# Reading a nanobody interface on a head-tail adaptor protein

A lysine stands beside a proline in a surface loop of the Mesorhizobium head-tail adaptor protein. This loop and the neighbouring strands form the site for a 117-residue nanobody. All structures and binding outcomes here are computed, and none comes from an experiment.

Target sequence: MTGAGDLDRRIELQSATINNSADYNEEVLTWATYASPWAKMEFHSSTESEASARQYAEMGLFFTIRWRPGVDPKHRLIFEDGTYEILGRPREIGRRQFLKLQARLIE

Starting nanobody: QVQLVESGGGLVQPGGSLRLSCAASRSISSSYLVGWYRQAPGKERESVASHLSSGYLSYADSVKGRFTISRDNAKNTVYLQMNSLKPEDTAVYYCTTTNLRKSTISWGQGTQVTVSS

Co-folded model of the target and the binder:
Amino acid sequence: MTGAGDLDRRIELQSATINNSADYNEEVLTWATYASPWAKMEFHSSTESEASARQYAEMGLFFTIRWRPGVDPKHRLIFEDGTYEILGRPREIGRRQFLKLQARLIE
Amino acid sequence: QVQLVESGGGLVQPGGSLRLSCAASRSISSSYLVGWYRQAPGKERESVASHLSSGYLSYADSVKGRFTISRDNAKNTVYLQMNSLKPEDTAVYYCTTTNLRKSTISWGQGTQVTVSS
């Protein structure tokens, strides 16, 4: 079970708004940070974590934060200068204790 | 950039159904979020449905249970199946793709859906 002391990494959660068109029928998204929680970072579950470097790039990382409302798969996550997309619905752990996010590097 | 062409709009009676199609000019199967927005006269554009690359589907509360977004990667086509249509669904519907890397959203020209007796 994840405890509060296990949350030792910092992430940013960001949501987007649509701004003026940048080119033809294309508009620019502006991302703003709405939360900066502490998280436990884990590689995707694997019996051979080091042998799966290519898998980590494709399957992503898991981040566990304290539970909070409003995290949406359309949001994005910033971790150590990397930008990550959120893969699917965040998973609640316990009864509103923690929230587990799967995220994949966008580049 | 991606060009998007919507089709399938029209006039339909309340309770009716329509299926919107959106053809993309290039592959959208990789890391693109695809979706549908709508804009009624005098109102702001609102998100109706989204299909993430992960397969996650998101819908506006006003259309949950009535609309279904899907995509056919082999045809580079996105669909919006609209059932149990109401007058409040009257709007121009836009197909969209979001390039997360570039932080941009691309729009089609829109297709009119009118729900009226």

Numbering runs sequentially along each chain, without an antibody scheme. Substitutions are always in the nanobody, and each mutant is compared with the parent sequence, the best design up to that point.

## The CDR3 strand and its surroundings

What does K102Y + I105G do? K102 forms a salt bridge with target E26, while I105 rests on target I18, E27 and L29 and pairs its backbone with E27.

Prediction: Binding is expected to be weaker, and the mutant has no reliable pose. Losing the charge, the hydrophobic side chain or both could be responsible.

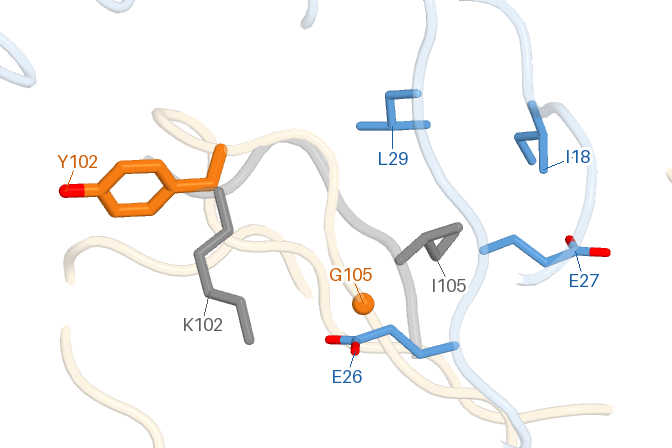
K102Y + I105G laid onto the parent's pose near target I18, E26, E27 and L29, with old side chains gray, new ones orange and target residues blue. These views use one predicted model apiece and draw its polar contacts as dashes; the text counts only contacts that most of the models share.

How does L52Y + R101P fare? L52 in CDR2 lies against target P73, and R101 in CDR3 grazes target I106 and E107.

Prediction: The modelled interface deteriorates sharply, leaving the placement uncertain. Proline may distort CDR3, or tyrosine may fit poorly beside P73.

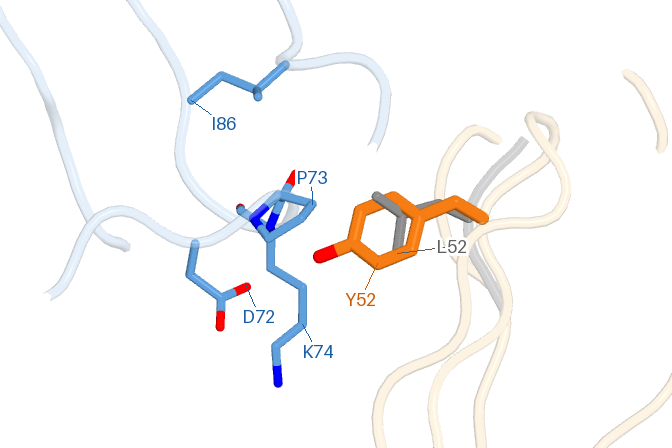
L52Y laid onto the parent's pose near target D72, P73, K74 and I86.

What follows from S103R + S106N? S103 pairs its backbone with target L29 and hydrogen-bonds to target W31 and R76. S106 only brushes target N25 and E26.

Prediction: Predicted binding is much weaker, with no settled pose. A long, positive side chain beside target R76 is a plausible cause, although S106N may contribute.

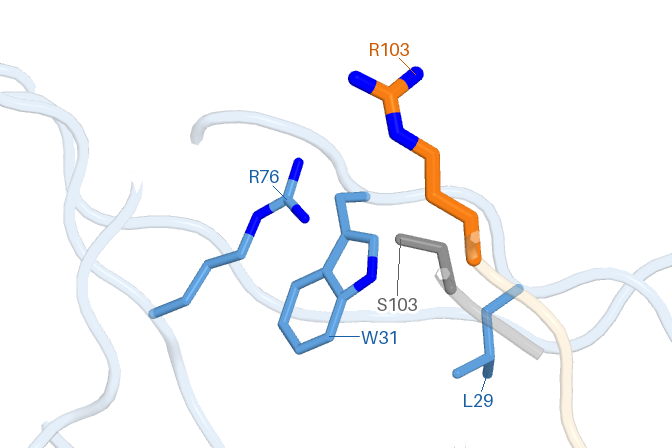
S103R with target L29, W31 and R76.

And L57I + S103G? L57 in CDR2 has no consistent target contact, whereas S103 bonds to target L29, W31 and R76.

Prediction: The pair is expected to hurt, and no dependable pose emerges. Glycine lacks the hydroxyl and loosens the backbone, making it the likelier culprit.

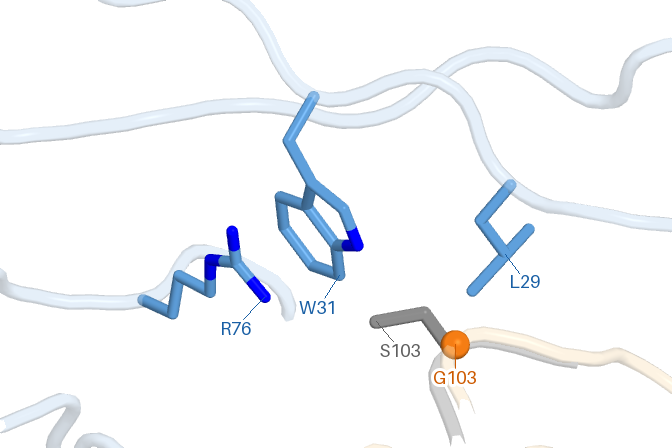
S103G with target L29, W31 and R76.

What happens with T104V + I105N? T104 touches and hydrogen-bonds to target E26, and I105 covers target I18, E27 and L29.

Prediction: The modelled interaction gets weaker, and its geometry is unresolved. Valine cannot replace threonine's side-chain hydrogen bond, and asparagine probably suits the hydrophobic patch poorly.

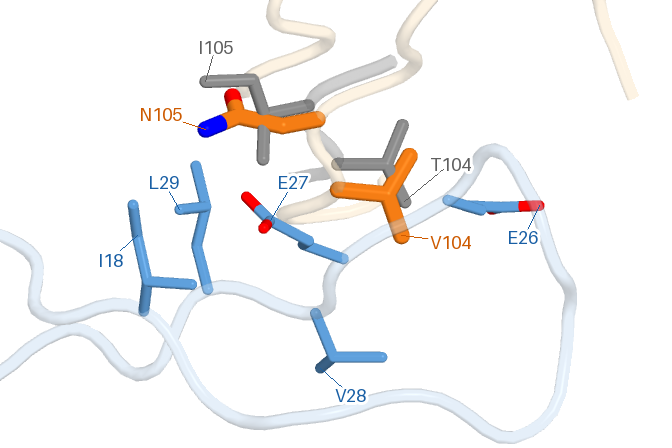
T104V + I105N with target I18, E26, E27, V28 and L29.

## The charged residues around the site

What is the effect of L33E + L100R + S106R? L33 in CDR1 leans on target K74, L100 lies against target E85 and I106, and S106 skims target N25 and E26.

Prediction: Predicted binding is stronger, and this mutant becomes the parent sequence. R106 packs against target E26 and forms a salt bridge with it. E33 has no steady partner, and R100 just reaches target I106. Binder L52 picks up target K74, while S53 loses its hydrogen bond to target R104. The new charge pair is the most evident explanation, though no substitution is tested alone.

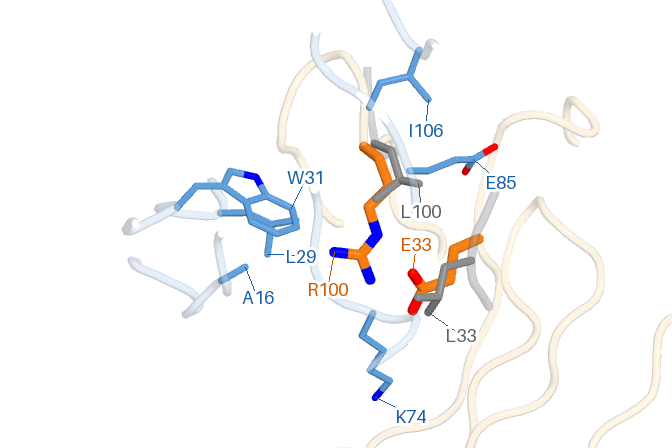
L33E + L100R with target L29, W31, K74, E85 and I106.

Where does Y56R + R101Q lead? Y56 in CDR2 sits on target P73 and G88, and R101 lightly touches target I106 and E107.

Prediction: Predicted binding is reduced. R56 keeps G88 but leaves P73, and Q101 makes only glancing contacts. Binder E33 gains a salt bridge with target K74, but S47 loses its hydrogen bond there, and binder K64 approaches the like-charged target R89. Losing the aromatic ring against proline may account for part of the cost.

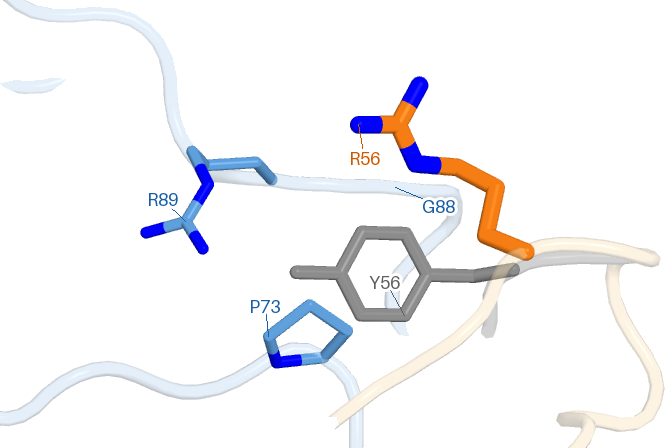
Y56R with target P73, G88 and R89.

What about Y32D + S50D? Y32 in CDR1 has no regular target contact, and S50 in CDR2 hydrogen-bonds to target K74.

Prediction: The modelled interface improves, and both substitutions are carried forward. D50 forms a salt bridge with K74, and binder R100 gains a hydrogen bond to that lysine's backbone. D32 stays out of contact, so the charge pairing at position 50 is the likelier source of the gain.

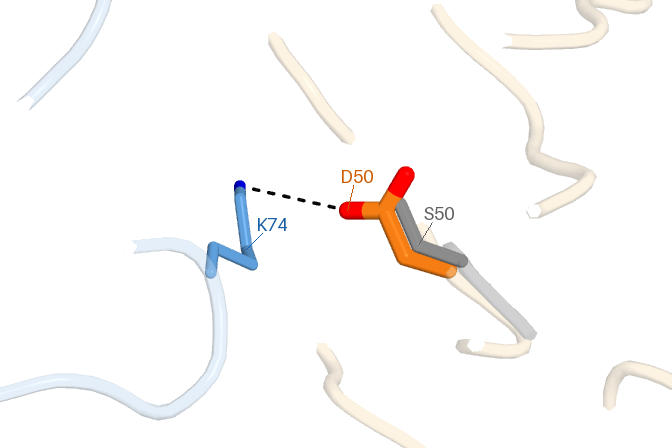
S50D with target K74.

## CDR2 and the opposite end of the site

How does L52D + S53T + R106Y compare? L52 rests on target P73 and K74, S53 hydrogen-bonds to target E85, and R106 pairs with target E26.

Prediction: Binding is expected to be far weaker, and the mutant cannot be placed with confidence. Trading a hydrophobic contact for a carboxylate while removing a salt bridge probably weakens both ends of the interface.

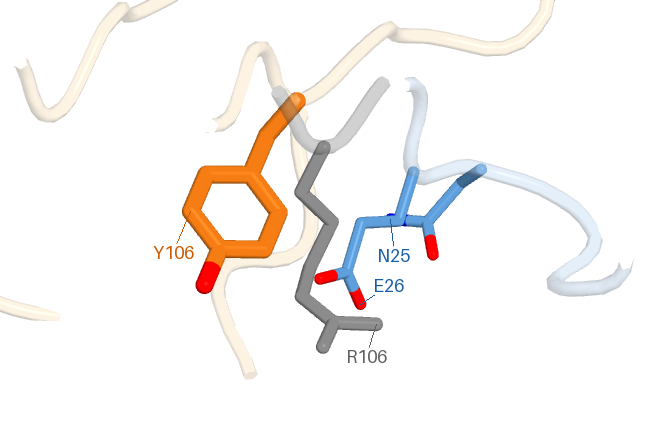
R106Y with target N25 and E26.

What does D50Y + S53Q bring? D50 holds the salt bridge with target K74, and S53 the hydrogen bond with target E85.

Prediction: The modelled interaction gets much weaker. Y50 lies against K74 without balancing its charge, and Q53 merely grazes target E85 and R104. Extra bulk appears to be a poor substitute for these polar bonds.

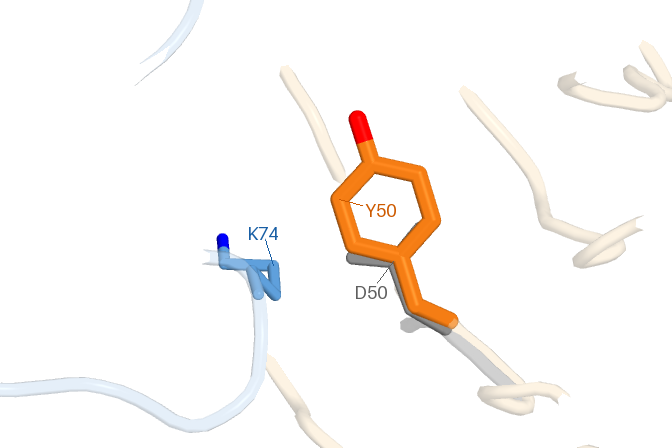
D50Y with target K74.

How about S54Q + R106Y? S54 in CDR2 touches target L87, and R106 is paired with target E26.

Prediction: These substitutions are expected to hurt badly. Q54 scarcely reaches target L87 and R104. Y106 still lies on E26 but forms no salt bridge, and binder R100 loses its bond to the target K74 backbone. This suggests that position 106 needs charge as well as contact, although S54Q may share the blame.

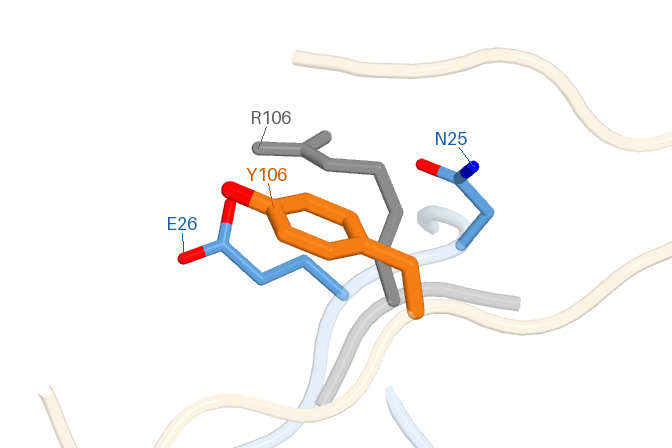
R106Y beside target N25 and E26.

## CDR3 and the target's K74 loop

What results from R100L + S103Q + R106S? R100 rests on target W31 and bonds to the target K74 backbone. S103 bonds to target L29 and W31, and R106 to target E26.

Prediction: Predicted binding is greatly reduced. Q103 preserves the serine's bonds, but L100 has no steady contact, S106 hardly touches the target, and binder R101 stops packing against target I106. Removing the arginines is the likeliest cause.

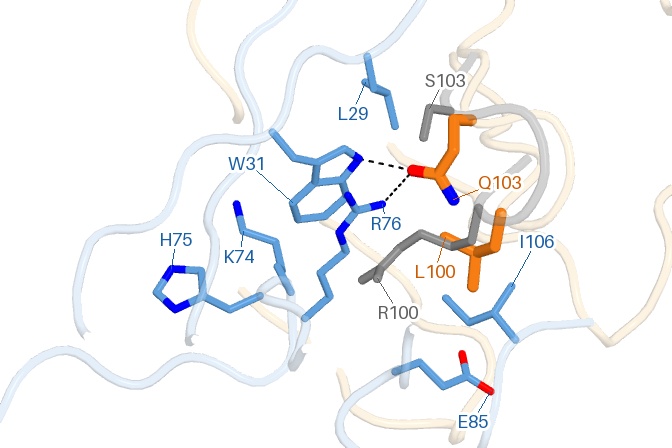
R100L + S103Q with target L29, W31, K74, R76, E85 and I106.

What does D50E + S53I change? D50 is paired with target K74, and S53 with target E85.

Prediction: Predicted binding is weaker. E50 keeps the charge yet only brushes K74, suggesting that side-chain length matters. I53 cannot hydrogen-bond through its side chain and just skims target E85 and R104. Binder S47 also loses its bond to K74, and binder E33 comes close to the like-charged E85.

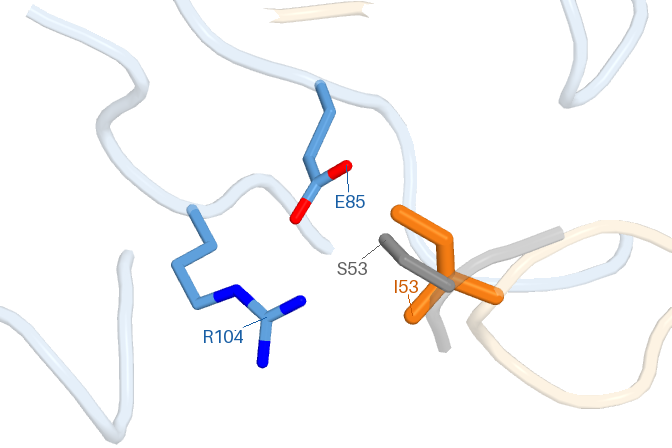
S53I with target E85 and R104.

How does Y56T + S103V behave? Y56 spans target P73, G88 and R89, while S103 bonds to target L29 and W31.

Prediction: The modelled interface deteriorates severely, with no trustworthy pose. Threonine probably covers too little of the tyrosine's patch, and valine brings branching without a hydroxyl.

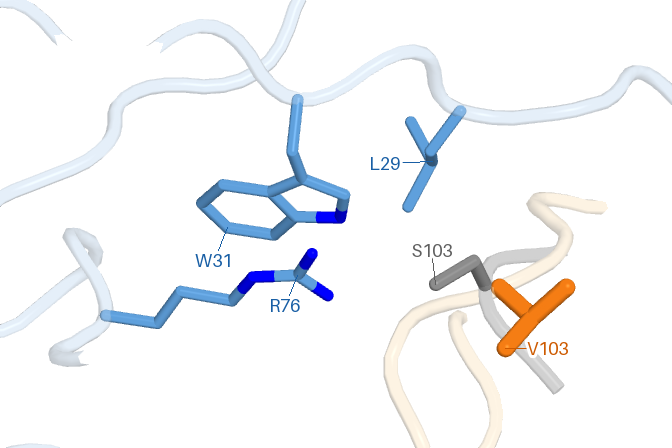
S103V with target L29, W31 and R76.

What is the outcome of L52F + S58Q? L52 lies on target P73 and K74, and S58 in CDR2 makes faint contact with K74.

Prediction: Predicted binding is improved, giving a new parent sequence. F52 keeps the leucine's partners, while Q58 hydrogen-bonds to target D72 and rests on P73. Binder Y37 gains a hydrogen bond to K74, and R100 one to the P73 backbone. Binder S47, S53 and S54 give up their respective interactions with target K74, E85 and L87. A closer grip on the loop seems to outweigh those losses, though either substitution could be responsible.

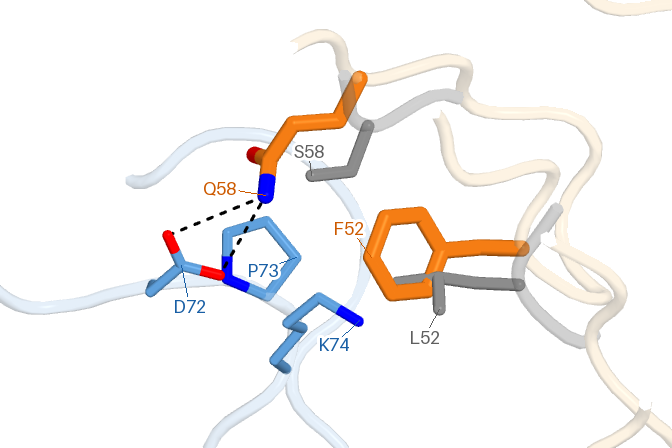
L52F + S58Q with target D72, P73 and K74.

What does R100L + S103Q do in this parent? R100 now bonds to the backbone of target P73 and H75 and lies along K74. S103 still bonds to target L29 and W31.

Prediction: The modelled interaction gets weaker. L100 only grazes target E85 and I106. Q103 keeps the serine's bonds, adds one to target R76 and packs against W31, while binder S53 and T104 gain hydrogen bonds to target E85 and E26. These additions apparently cannot replace the arginine's hold on the loop.

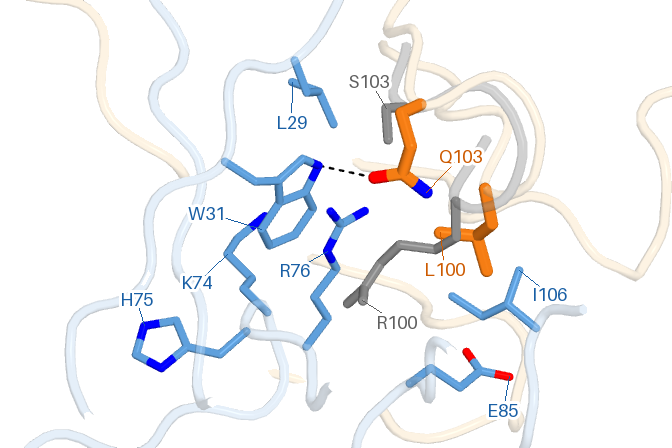
R100L + S103Q with target L29, W31, K74, H75 and R76.

What comes of F52G + R101Y + S103T? F52 covers target P73 and K74, R101 rests on target I106 and bonds to its backbone, and S103 bonds to target L29 and W31.

Prediction: Binding is expected to be much weaker. G52 loses contact, Y101 shifts to target E107, and T103 keeps only the backbone pairing. Binder K102 gains contacts with target W31 and E85, but Y37, Y56 and Q58 lose target I18, R89 and D72, respectively. Such scattered changes suggest a shifted fit, with no single cause established.

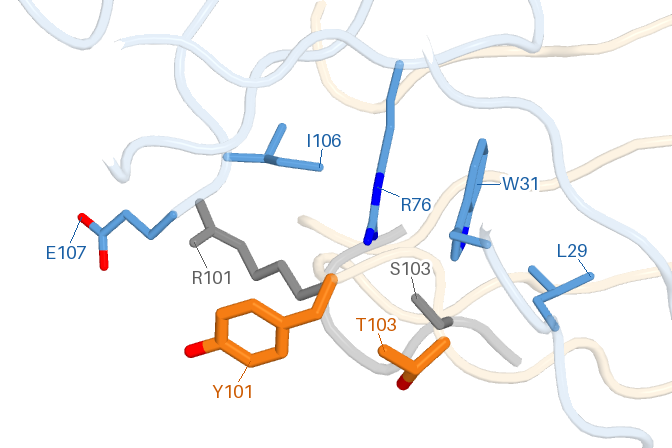
R101Y + S103T with target L29, W31, R76, I106 and E107.

How does T104M + I105L turn out? T104 touches target E26, while I105 lies on target I18, E27 and L29 and pairs its backbone with E27.

Prediction: Predicted binding is far weaker. M104 touches E26 and adds target V28. L105 retains the backbone pairing, I18 and L29 but stops packing on E27, and binder R100 loses its bond to target H75. These modest shifts do not explain so large a drop. One possibility is that β-branched threonine and isoleucine hold the strand in shape better.

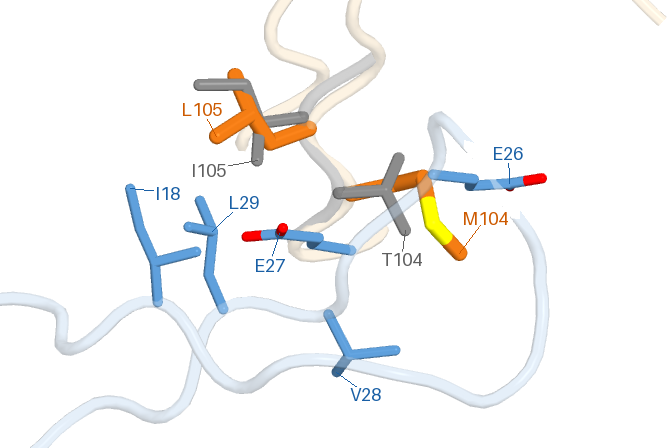
T104M + I105L with target I18, E26, E27, V28 and L29.

## The whole interface

The best design carries Y32D + L33E + S50D + L52F + S58Q + L100R + S106R. Its predicted binding is far stronger than that of the starting nanobody, and its interface is modelled with confidence.

Final nanobody: QVQLVESGGGLVQPGGSLRLSCAASRSISSSDEVGWYRQAPGKERESVADHFSSGYLQYADSVKGRFTISRDNAKNTVYLQMNSLKPEDTAVYYCTTTNRRKSTIRWGQGTQVTVSS

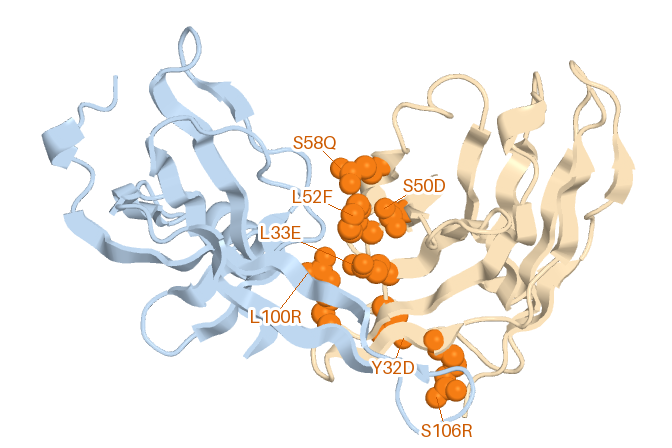
The final complex, with the target pale blue, the binder pale orange and side chains that differ from the start as orange spheres.

Because substitutions come in groups, preferences at single positions remain inferences. Around target D72 to H75, the predictions favor a short acid at binder position 50 to meet K74, a hydrophobic residue such as phenylalanine at 52, glutamine at 58 for D72, and arginine at 100 to bond to the loop's backbone. Nearby, they favor keeping binder S53, Y56 and R101.

Along target N25 to W31, they favor a paired strand with serine at binder position 103, threonine at 104 and isoleucine at 105, followed by arginine at 106 for target E26. Framework Y37, R45 and W107, never varied here, complete the contacts around target I18 and E27.

The predictions argue against removing the charges at binder positions 50, 100 and 106, lengthening the acid at 50, stripping the hydrophobic cover from target P73, or replacing the strand residues at 103 to 105, even with close chemical relatives.